# Designing a minibinder against a head decoration protein

The target is a head decoration protein from Lactobacillales, or possibly one domain of it.

Target sequence: MAKMGTVVTKGKNTKQILANATLYQAFGAQIKADGVTADSNGRKIIPAGTPVGGTASFLEDEMAELVVTNADGDAANTQGVLLYEIDVTAGTQNGTVLVFGFVNENRLDSALTVNAAAKTALENKVTFVKRNA

Starting minibinder: HSEEQELQLKKLKKFLKELRKKMEKFPPGPPPPDDDDDDDDGDGGPPMTPRMRILIMNLEQQMQQFMQ

Computed backbone of the complex, before any changes:
């Protein structure tokens, strides 16, 4: 790979939520728009770091579609977090789901509050840490 | 090794242990994937999805790097 380091260095912009860029595992999955509130422009945005999951394990059922689980009623079904922001305004979209790794809480969108029960469901899977505080 | 690396290793070990335990229950796989016995009498369907197999394989490789 002959790319200059500047592009790679800039690839570490504020959108990357990983505290450890090499120790993680993530998979693609379909993320449904269910329960996502549209903003003032009519767009449904799910920020990076948002818990996602469902009653079917997407590791065991590769056709399983996931939903946002960032609320007490759904949090026990959390299977991972979105690694990158996605726009589900048009409906179900592919997202990258972090299933094991370390997330830097200081890089999360300030409007995103990760549900405490969802963090409990992620115990020993996704660990939230603070860097550069 | 630092305390940060110890935390990472601890979490990796715990996650791998949980995955192996889940795999052990669902398809009671043959003893070590040697090549002897294929007791696949088709109970419980496919033993493990490609996604889970990749997950376990990659995490085992990362664990091996920590233990070197």
């Amino acid at each position: 790979m002959a790319k200059m380091g500047t592009v790679v260095t800039k690839g570490k912009n504020t959108k990357q939520i990983l505290a450890n860029a090499t120790l993680y595992q993530a998979f693609g999955a379909q993320i449904k728009a269910d329960g996502v509130t549209a903003d003032s422009n009519g767009r449904k945005i799910i920020p990076a770091g948002t818990p996602v999951g469902g009653t079917a394990s997407f590791l065991e059922d590769e056709m399983a579609e996931l939903v946002v689980t960032n609320a007490d009623g759904d949090a026990a079904n959390t299977q991972g977090v979105l690694l990158y922001e996605i726009d589900v305004t048009a409906g179900t979209q592919n997202g990258t789901v972090l299933v094991f790794g370390f997330v830097n809480e200081n890089r999360l969108d300030s409007a995103l509050t990760v549900n405490a029960a969802a963090k409990t469901a992620l115990e020993n899977k996704v660990t939230f840490v603070k860097r550069n505080a | 090794h630092s305390e940060e690396q110890e935390l990472q290793l601890k979490k990796l070990k715990k996650f791998l242990k949980e995955l192996r335990k889940k795999m052990e229950k669902f398809p009671p796989g043959p003893p070590p994937p040697d090549d002897d016995d294929d007791d696949d009498d088709g109970d419980g369907g496919p033993p493990m999805t490609p996604r889970m197999r990749i997950l376990i394989m990659n995490l085992e490789q990362q664990m091996q790097q920590f233990m070197q």

The target's site combines hydrophobic side chains (Leu23, Phe27, Leu59, Phe100, Phe102) with polar ones (Asn20, Gln25, Glu60, Glu62, Asn124, Lys125). The binder meets it with two helices joined by a long loop. All structures and effects on binding here are computed, not measured.

Each variant is made from the running best and compared with it. Replacements are always in the binder.

## Glu4 to Leu

Q: What follows from Glu4 to Leu, early in helix 1?

A: Predicted binding is essentially unchanged, and Glu4 stays. Its salt bridge with target Arg131 gives way to leucine packing on the same residue, so the charge pair seems dispensable.

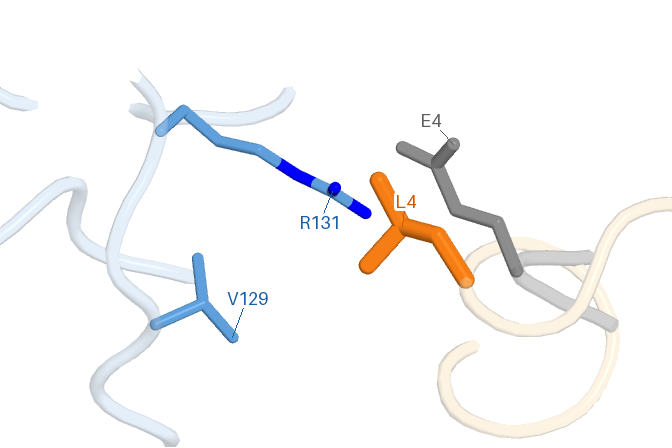
Glu4 to Leu near target Val129 and Arg131, with the old side chain gray, the new one orange and target residues blue. Each close-up shows one of several predicted models, with close polar atoms joined by dashes; the text goes by what most predictions agree on, which may be fewer bonds.

## Lys11 to Leu, Phe15 to Trp

Q: How do Lys11 to Leu and Phe15 to Trp fare together in helix 1?

A: The variant underperforms in silico and is dropped. Lys11 touches target Phe102 and hydrogen-bonds to Asn124, while Phe15 lies against target Phe100 and Lys125. Leucine cannot make that bond and tryptophan needs more room, but without a reliable pose neither can be blamed.

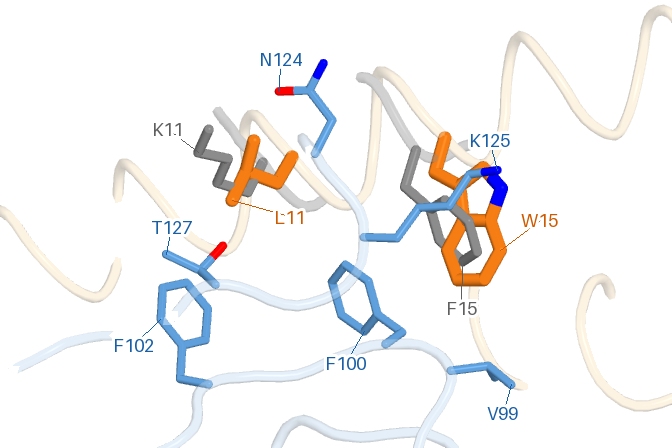
Lys11 to Leu and Phe15 to Trp near target Phe100, Phe102, Asn124 and Lys125.

## Asn58 to Pro

Q: What does Asn58 to Pro do in helix 2?

A: It is predicted to weaken binding greatly, so Asn58 stays. The asparagine hydrogen-bonds to target Gln25. The variant's placement is uncertain, but proline probably both removes that bond and disturbs the helix, since it lacks a backbone NH.

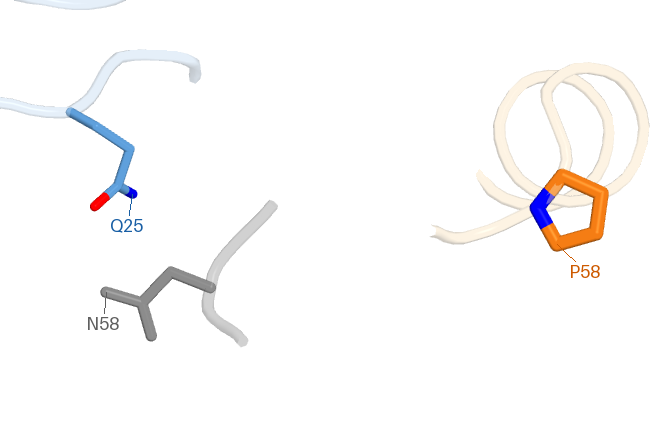
Asn58 to Pro beside target Gln25, with the variant laid onto the earlier pose.

## Leu12 to Ala, Gly29 to Lys

Q: What about Leu12 to Ala in helix 1, with Gly29 to Lys in the loop?

A: This is a better predicted binder and becomes the running best. Leu12 touches target Phe100, whereas alanine touches Leu23 too, and binder Gln62 gains hydrogen bonds to target Gln25 and the Tyr24 backbone. A smaller side chain may let the helices settle differently. Position 29 makes no lasting contact either way, though its contribution cannot be separated.

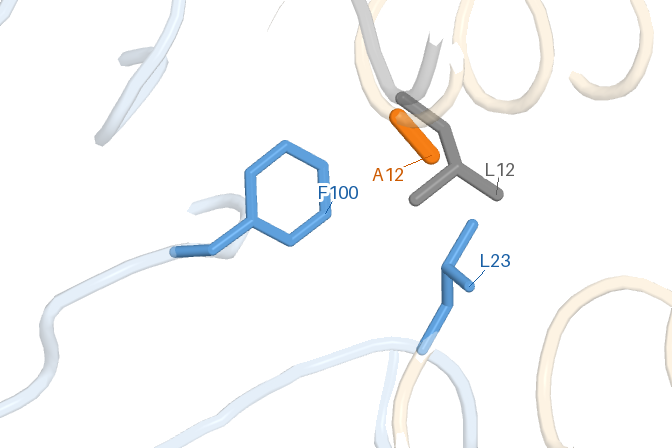
Leu12 to Ala beside target Leu23 and Phe100.

## Gln8 to Leu, Lys11 to Thr, Phe15 to Leu, Leu59 to Phe

Q: What comes of combining Gln8 to Leu, Lys11 to Thr, Phe15 to Leu and Leu59 to Phe?

A: Predicted binding weakens sharply, and none is kept. All four original residues touch target Phe100 or Phe102, and Gln8 also hydrogen-bonds to target Asn20. Reshaping so much at once may spoil the fit, but no dependable pose shows how.

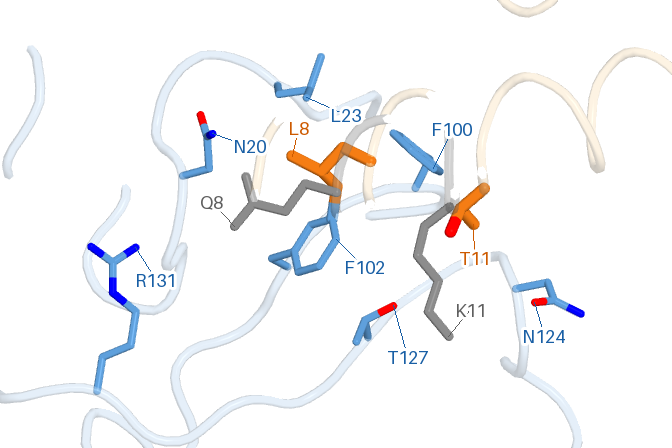
Gln8 to Leu and Lys11 to Thr near target Asn20, Phe100 and Phe102.

## Leu9 to Ile, Leu59 to Asn

Q: How does the binder respond to Leu9 to Ile in helix 1 and Leu59 to Asn in helix 2?

A: It becomes a far poorer predicted binder, so both leucines stay. Leu9 only grazes target Leu23, while binder Leu59 rests on target Gln25 and Phe100. A polar amide against that ring is the likelier problem, although the replacements are not separated and the pose is unresolved.

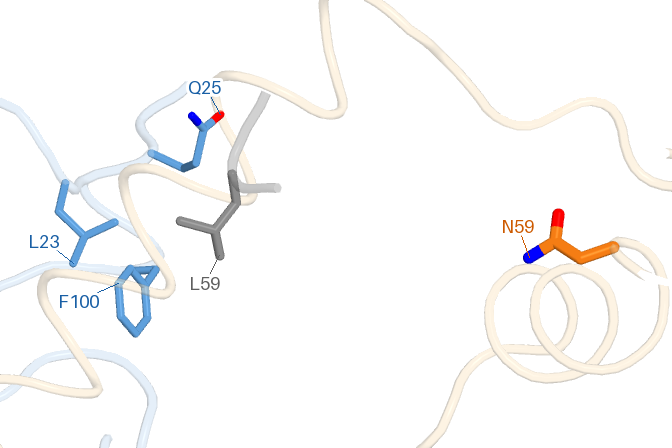
Leu59 to Asn near target Leu23, Gln25 and Phe100, with the variant laid onto the earlier pose.

## Phe26 to Asn

Q: Does Phe26 to Asn, in the loop, matter?

A: The variant performs about the same in silico, and Phe26 remains. Neither side chain holds a steady contact with the target here, which plausibly explains the indifference.

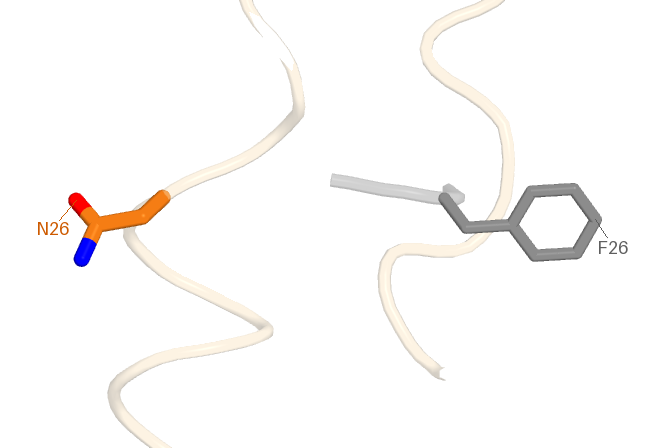
Phe26 to Asn, with the old binder laid onto the new pose and no target residue close enough to draw.

## Lys11 to Tyr, Phe66 to Trp

Q: What happens with Lys11 to Tyr in helix 1 and Phe66 to Trp in helix 2?

A: The pair is predicted to weaken binding and is set aside. Tyrosine keeps lysine's contacts with target Phe100 and Phe102 and adds Thr127. Tryptophan keeps target Leu23 and adds Asn20. Touching more residues need not mean fitting better.

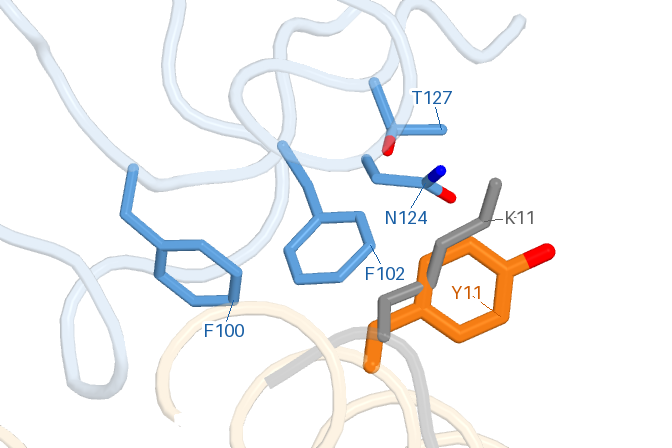
Lys11 to Tyr near target Phe100, Phe102, Asn124 and Thr127.

## Lys11 to Phe

Q: And Lys11 to Phe alone?

A: It underperforms in silico, so Lys11 stays. Like tyrosine, phenylalanine meets target Phe100, Phe102 and Thr127. The contacts do not explain the decline, but lysine may suit this spot because its flexible chain can lie on the rings while its charged tip stays solvated.

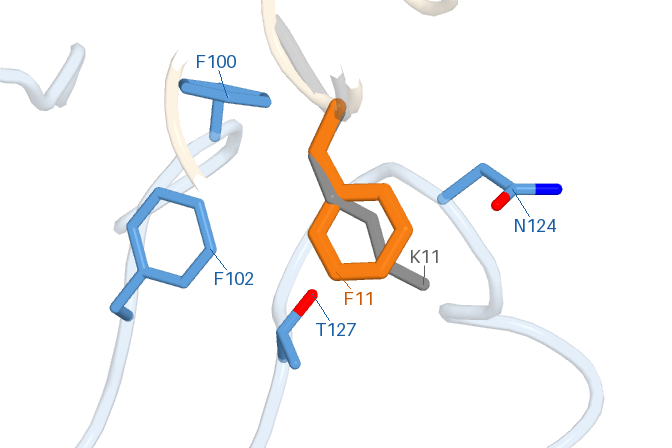
Lys11 to Phe near target Phe100, Phe102, Asn124 and Thr127.

## Lys22 to Ile, Asp41 to Lys, Gly44 to Arg, Met52 to Leu

Q: What is the joint effect of Lys22 to Ile, Asp41 to Lys, Gly44 to Arg and Met52 to Leu?

A: They are predicted to strengthen binding, and all four carry forward. In helix 1, Ile22 reaches target Glu60, where lysine had no steady partner. In helix 2, Met52 lay on target Leu59 and Glu60, whereas leucine just brushes Leu59. Binder Arg51 gains a salt bridge with target Glu62. Loop positions 41 and 44 hold no regular contact, though their added positive charge might suit this acidic patch. No single replacement can take the credit.

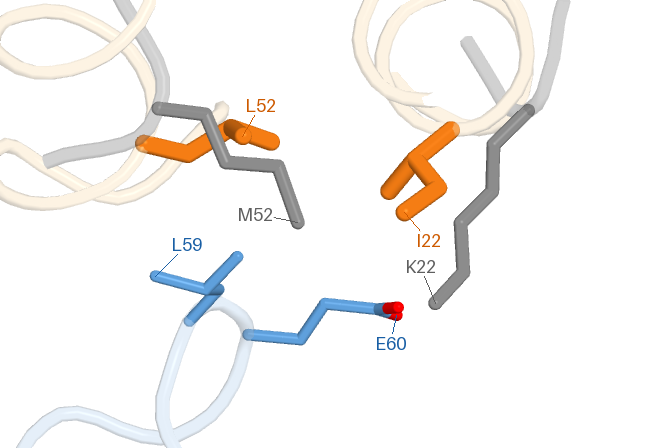
Met52 to Leu and Lys22 to Ile near target Leu59 and Glu60.

## Phe15 to Arg

Q: Where does Phe15 to Arg, in helix 1, lead?

A: It outperforms the running best in silico and takes its place. Arginine keeps the packing on target Phe100 and Lys125, despite approaching that lysine's positive charge. Binder Glu18 gains a hydrogen bond to target Asn124, and binder Arg51 one to the target Asp61 backbone. A long chain with a polar tip may fit this partly polar surface better than a ring.

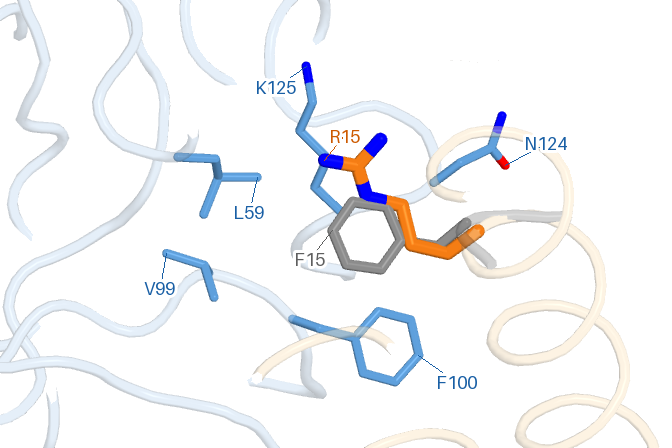
Phe15 to Arg near target Phe100, Asn124 and Lys125.

## Met48 to Leu

Q: What does Met48 to Leu do, just before helix 2?

A: It gives a poorer predicted binder, so Met48 stays. Methionine's faint contact with target Glu60 disappears, as do hydrogen bonds from binder Leu52 to target Leu59 and from binder Asn58 to target Gln25. The replacement may act indirectly, by shifting helix 2.

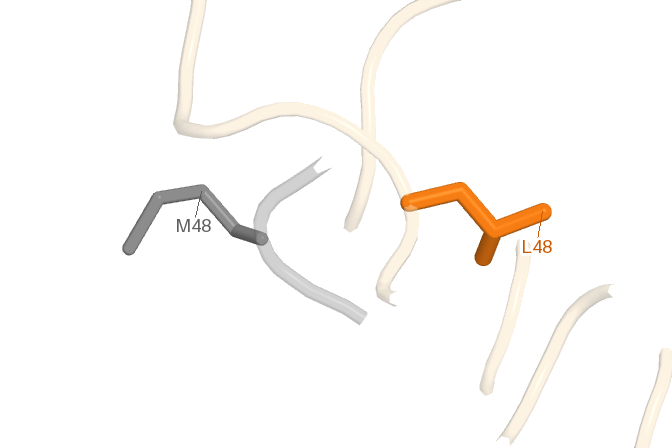
Met48 to Leu, with the old binder laid onto the new pose and no target residue close enough to draw.

## Ala12 to Val

Q: How does Ala12 to Val fare in helix 1?

A: Predicted binding strengthens, making this the running best. Alanine by now touches only target Phe100, while valine also reaches Leu23. Binder Leu7, Gln8 and Lys11 gain packing on target Phe102, Leu23 and Phe100, respectively. Valine plausibly fills the space without the reach of the original leucine.

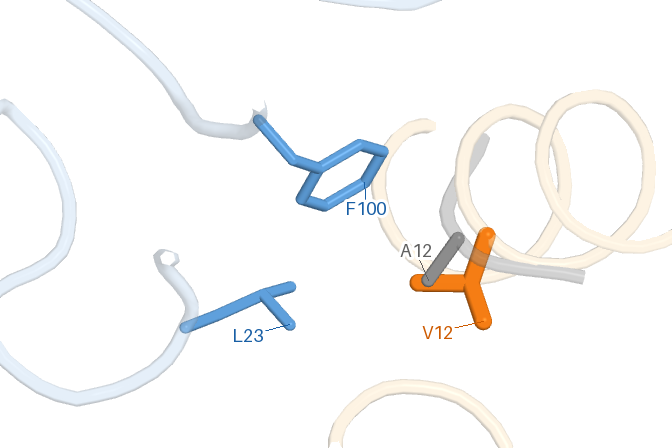
Ala12 to Val beside target Leu23 and Phe100.

## Arg15 to Phe

Q: With Val12 in place, what does Arg15 to Phe do?

A: The variant underperforms badly in silico, and Arg15 stays. Phenylalanine meets the same target Phe100 and Lys125 without the like-charge pairing, while binder Arg51 and Leu52 lose their packing on target Leu59. Both directions of this swap favor arginine, though the local contacts do not show why.

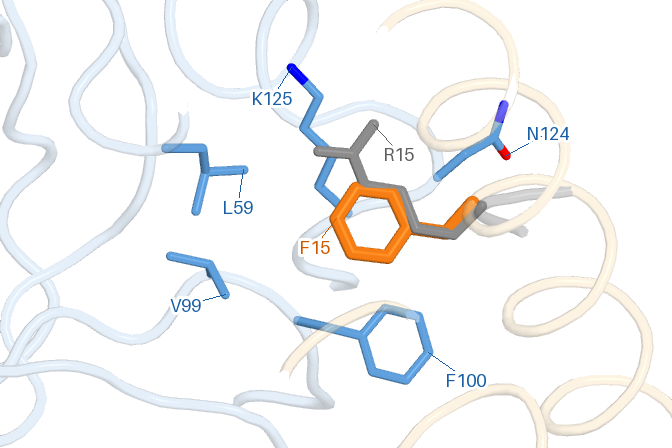
Arg15 to Phe near target Leu59, Phe100 and Lys125.

## Lys11 to Leu, Lys14 to Ile, Glu18 to Arg, Ile22 to Val

Q: What results from Lys11 to Leu, Lys14 to Ile, Glu18 to Arg and Ile22 to Val, along helix 1?

A: Together they are predicted to weaken binding severely and are discarded. In the running best, Lys11 and Glu18 hydrogen-bond to target Asn124, Lys14 leans on it, and Ile22 touches target Glu60. Changing all three partners of Asn124 is a plausible cause, but the variant cannot be placed with confidence.

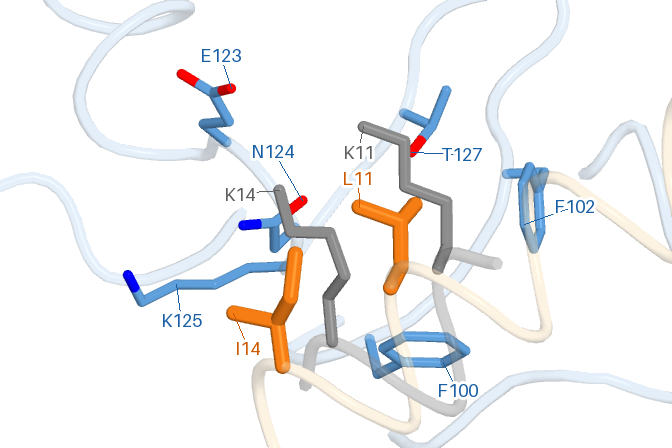
Lys11 to Leu and Lys14 to Ile near target Phe100, Phe102 and Asn124, with the variant laid onto the earlier pose.

## Leu55 to Ile

Q: What about Leu55 to Ile in helix 2?

A: Predicted binding holds about level, and Leu55 is retained. Leucine touches target Gln25, Leu59 and Val99, while isoleucine keeps only Gln25. The contacts do not explain why that loss is tolerated.

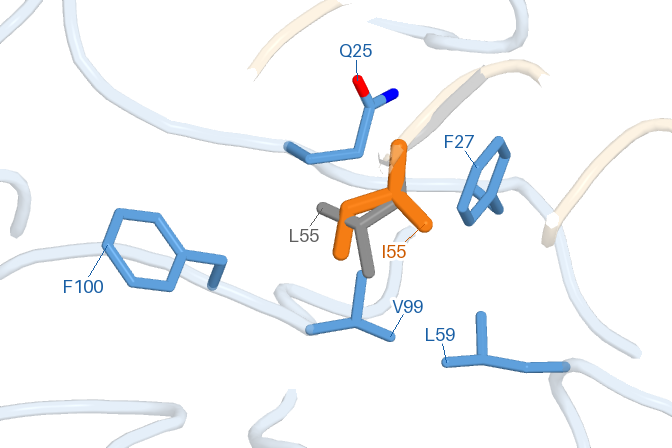
Leu55 to Ile near target Gln25, Leu59 and Val99.

## What this target wants

The overall best is the Ala12 to Val variant, a far better predicted binder than the start, with a confidently modelled interface. It carries Val12, Arg15, Ile22, Lys29, Lys41, Arg44 and Leu52.

Final sequence: HSEEQELQLKKVKKRLKELRKIMEKFPPKPPPPDDDDDDDKGDRGPPMTPRLRILIMNLEQQMQQFMQ

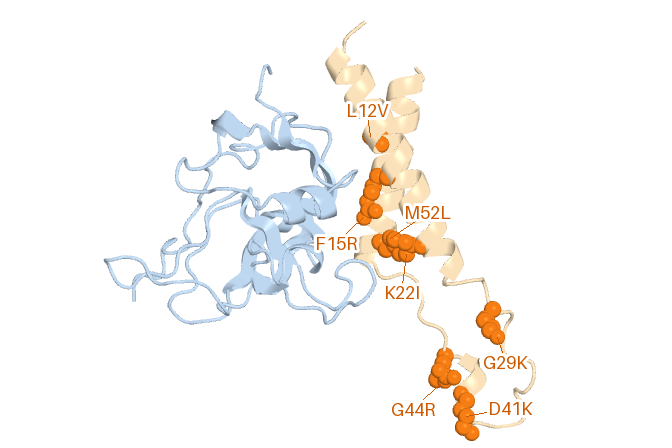
The final complex, with the target pale blue, the binder pale orange and side chains that differ from the start as orange spheres.

On helix 1, the predictions favor a compact hydrophobic residue at 12, against target Leu23 and Phe100, flanked by long, polar-tipped Lys11 and Arg15 lying on the target's aromatic patch. Binder Gln8 supplies a hydrogen bond to target Asn20, and binder Lys11 and Glu18 bond to target Asn124.

On helix 2, the favored design keeps Arg51 against target Phe27, Phe58 and Leu59, an aliphatic residue at 55, Asn58 bonded to target Gln25, and leucine at 59 on target Phe100. Methionine is preferred to leucine at nearby position 48.

The predictions argue against aromatic rings at binder positions 11 and 15, proline at 58 and, less certainly, replacing Leu59 or several polar residues of helix 1 at once.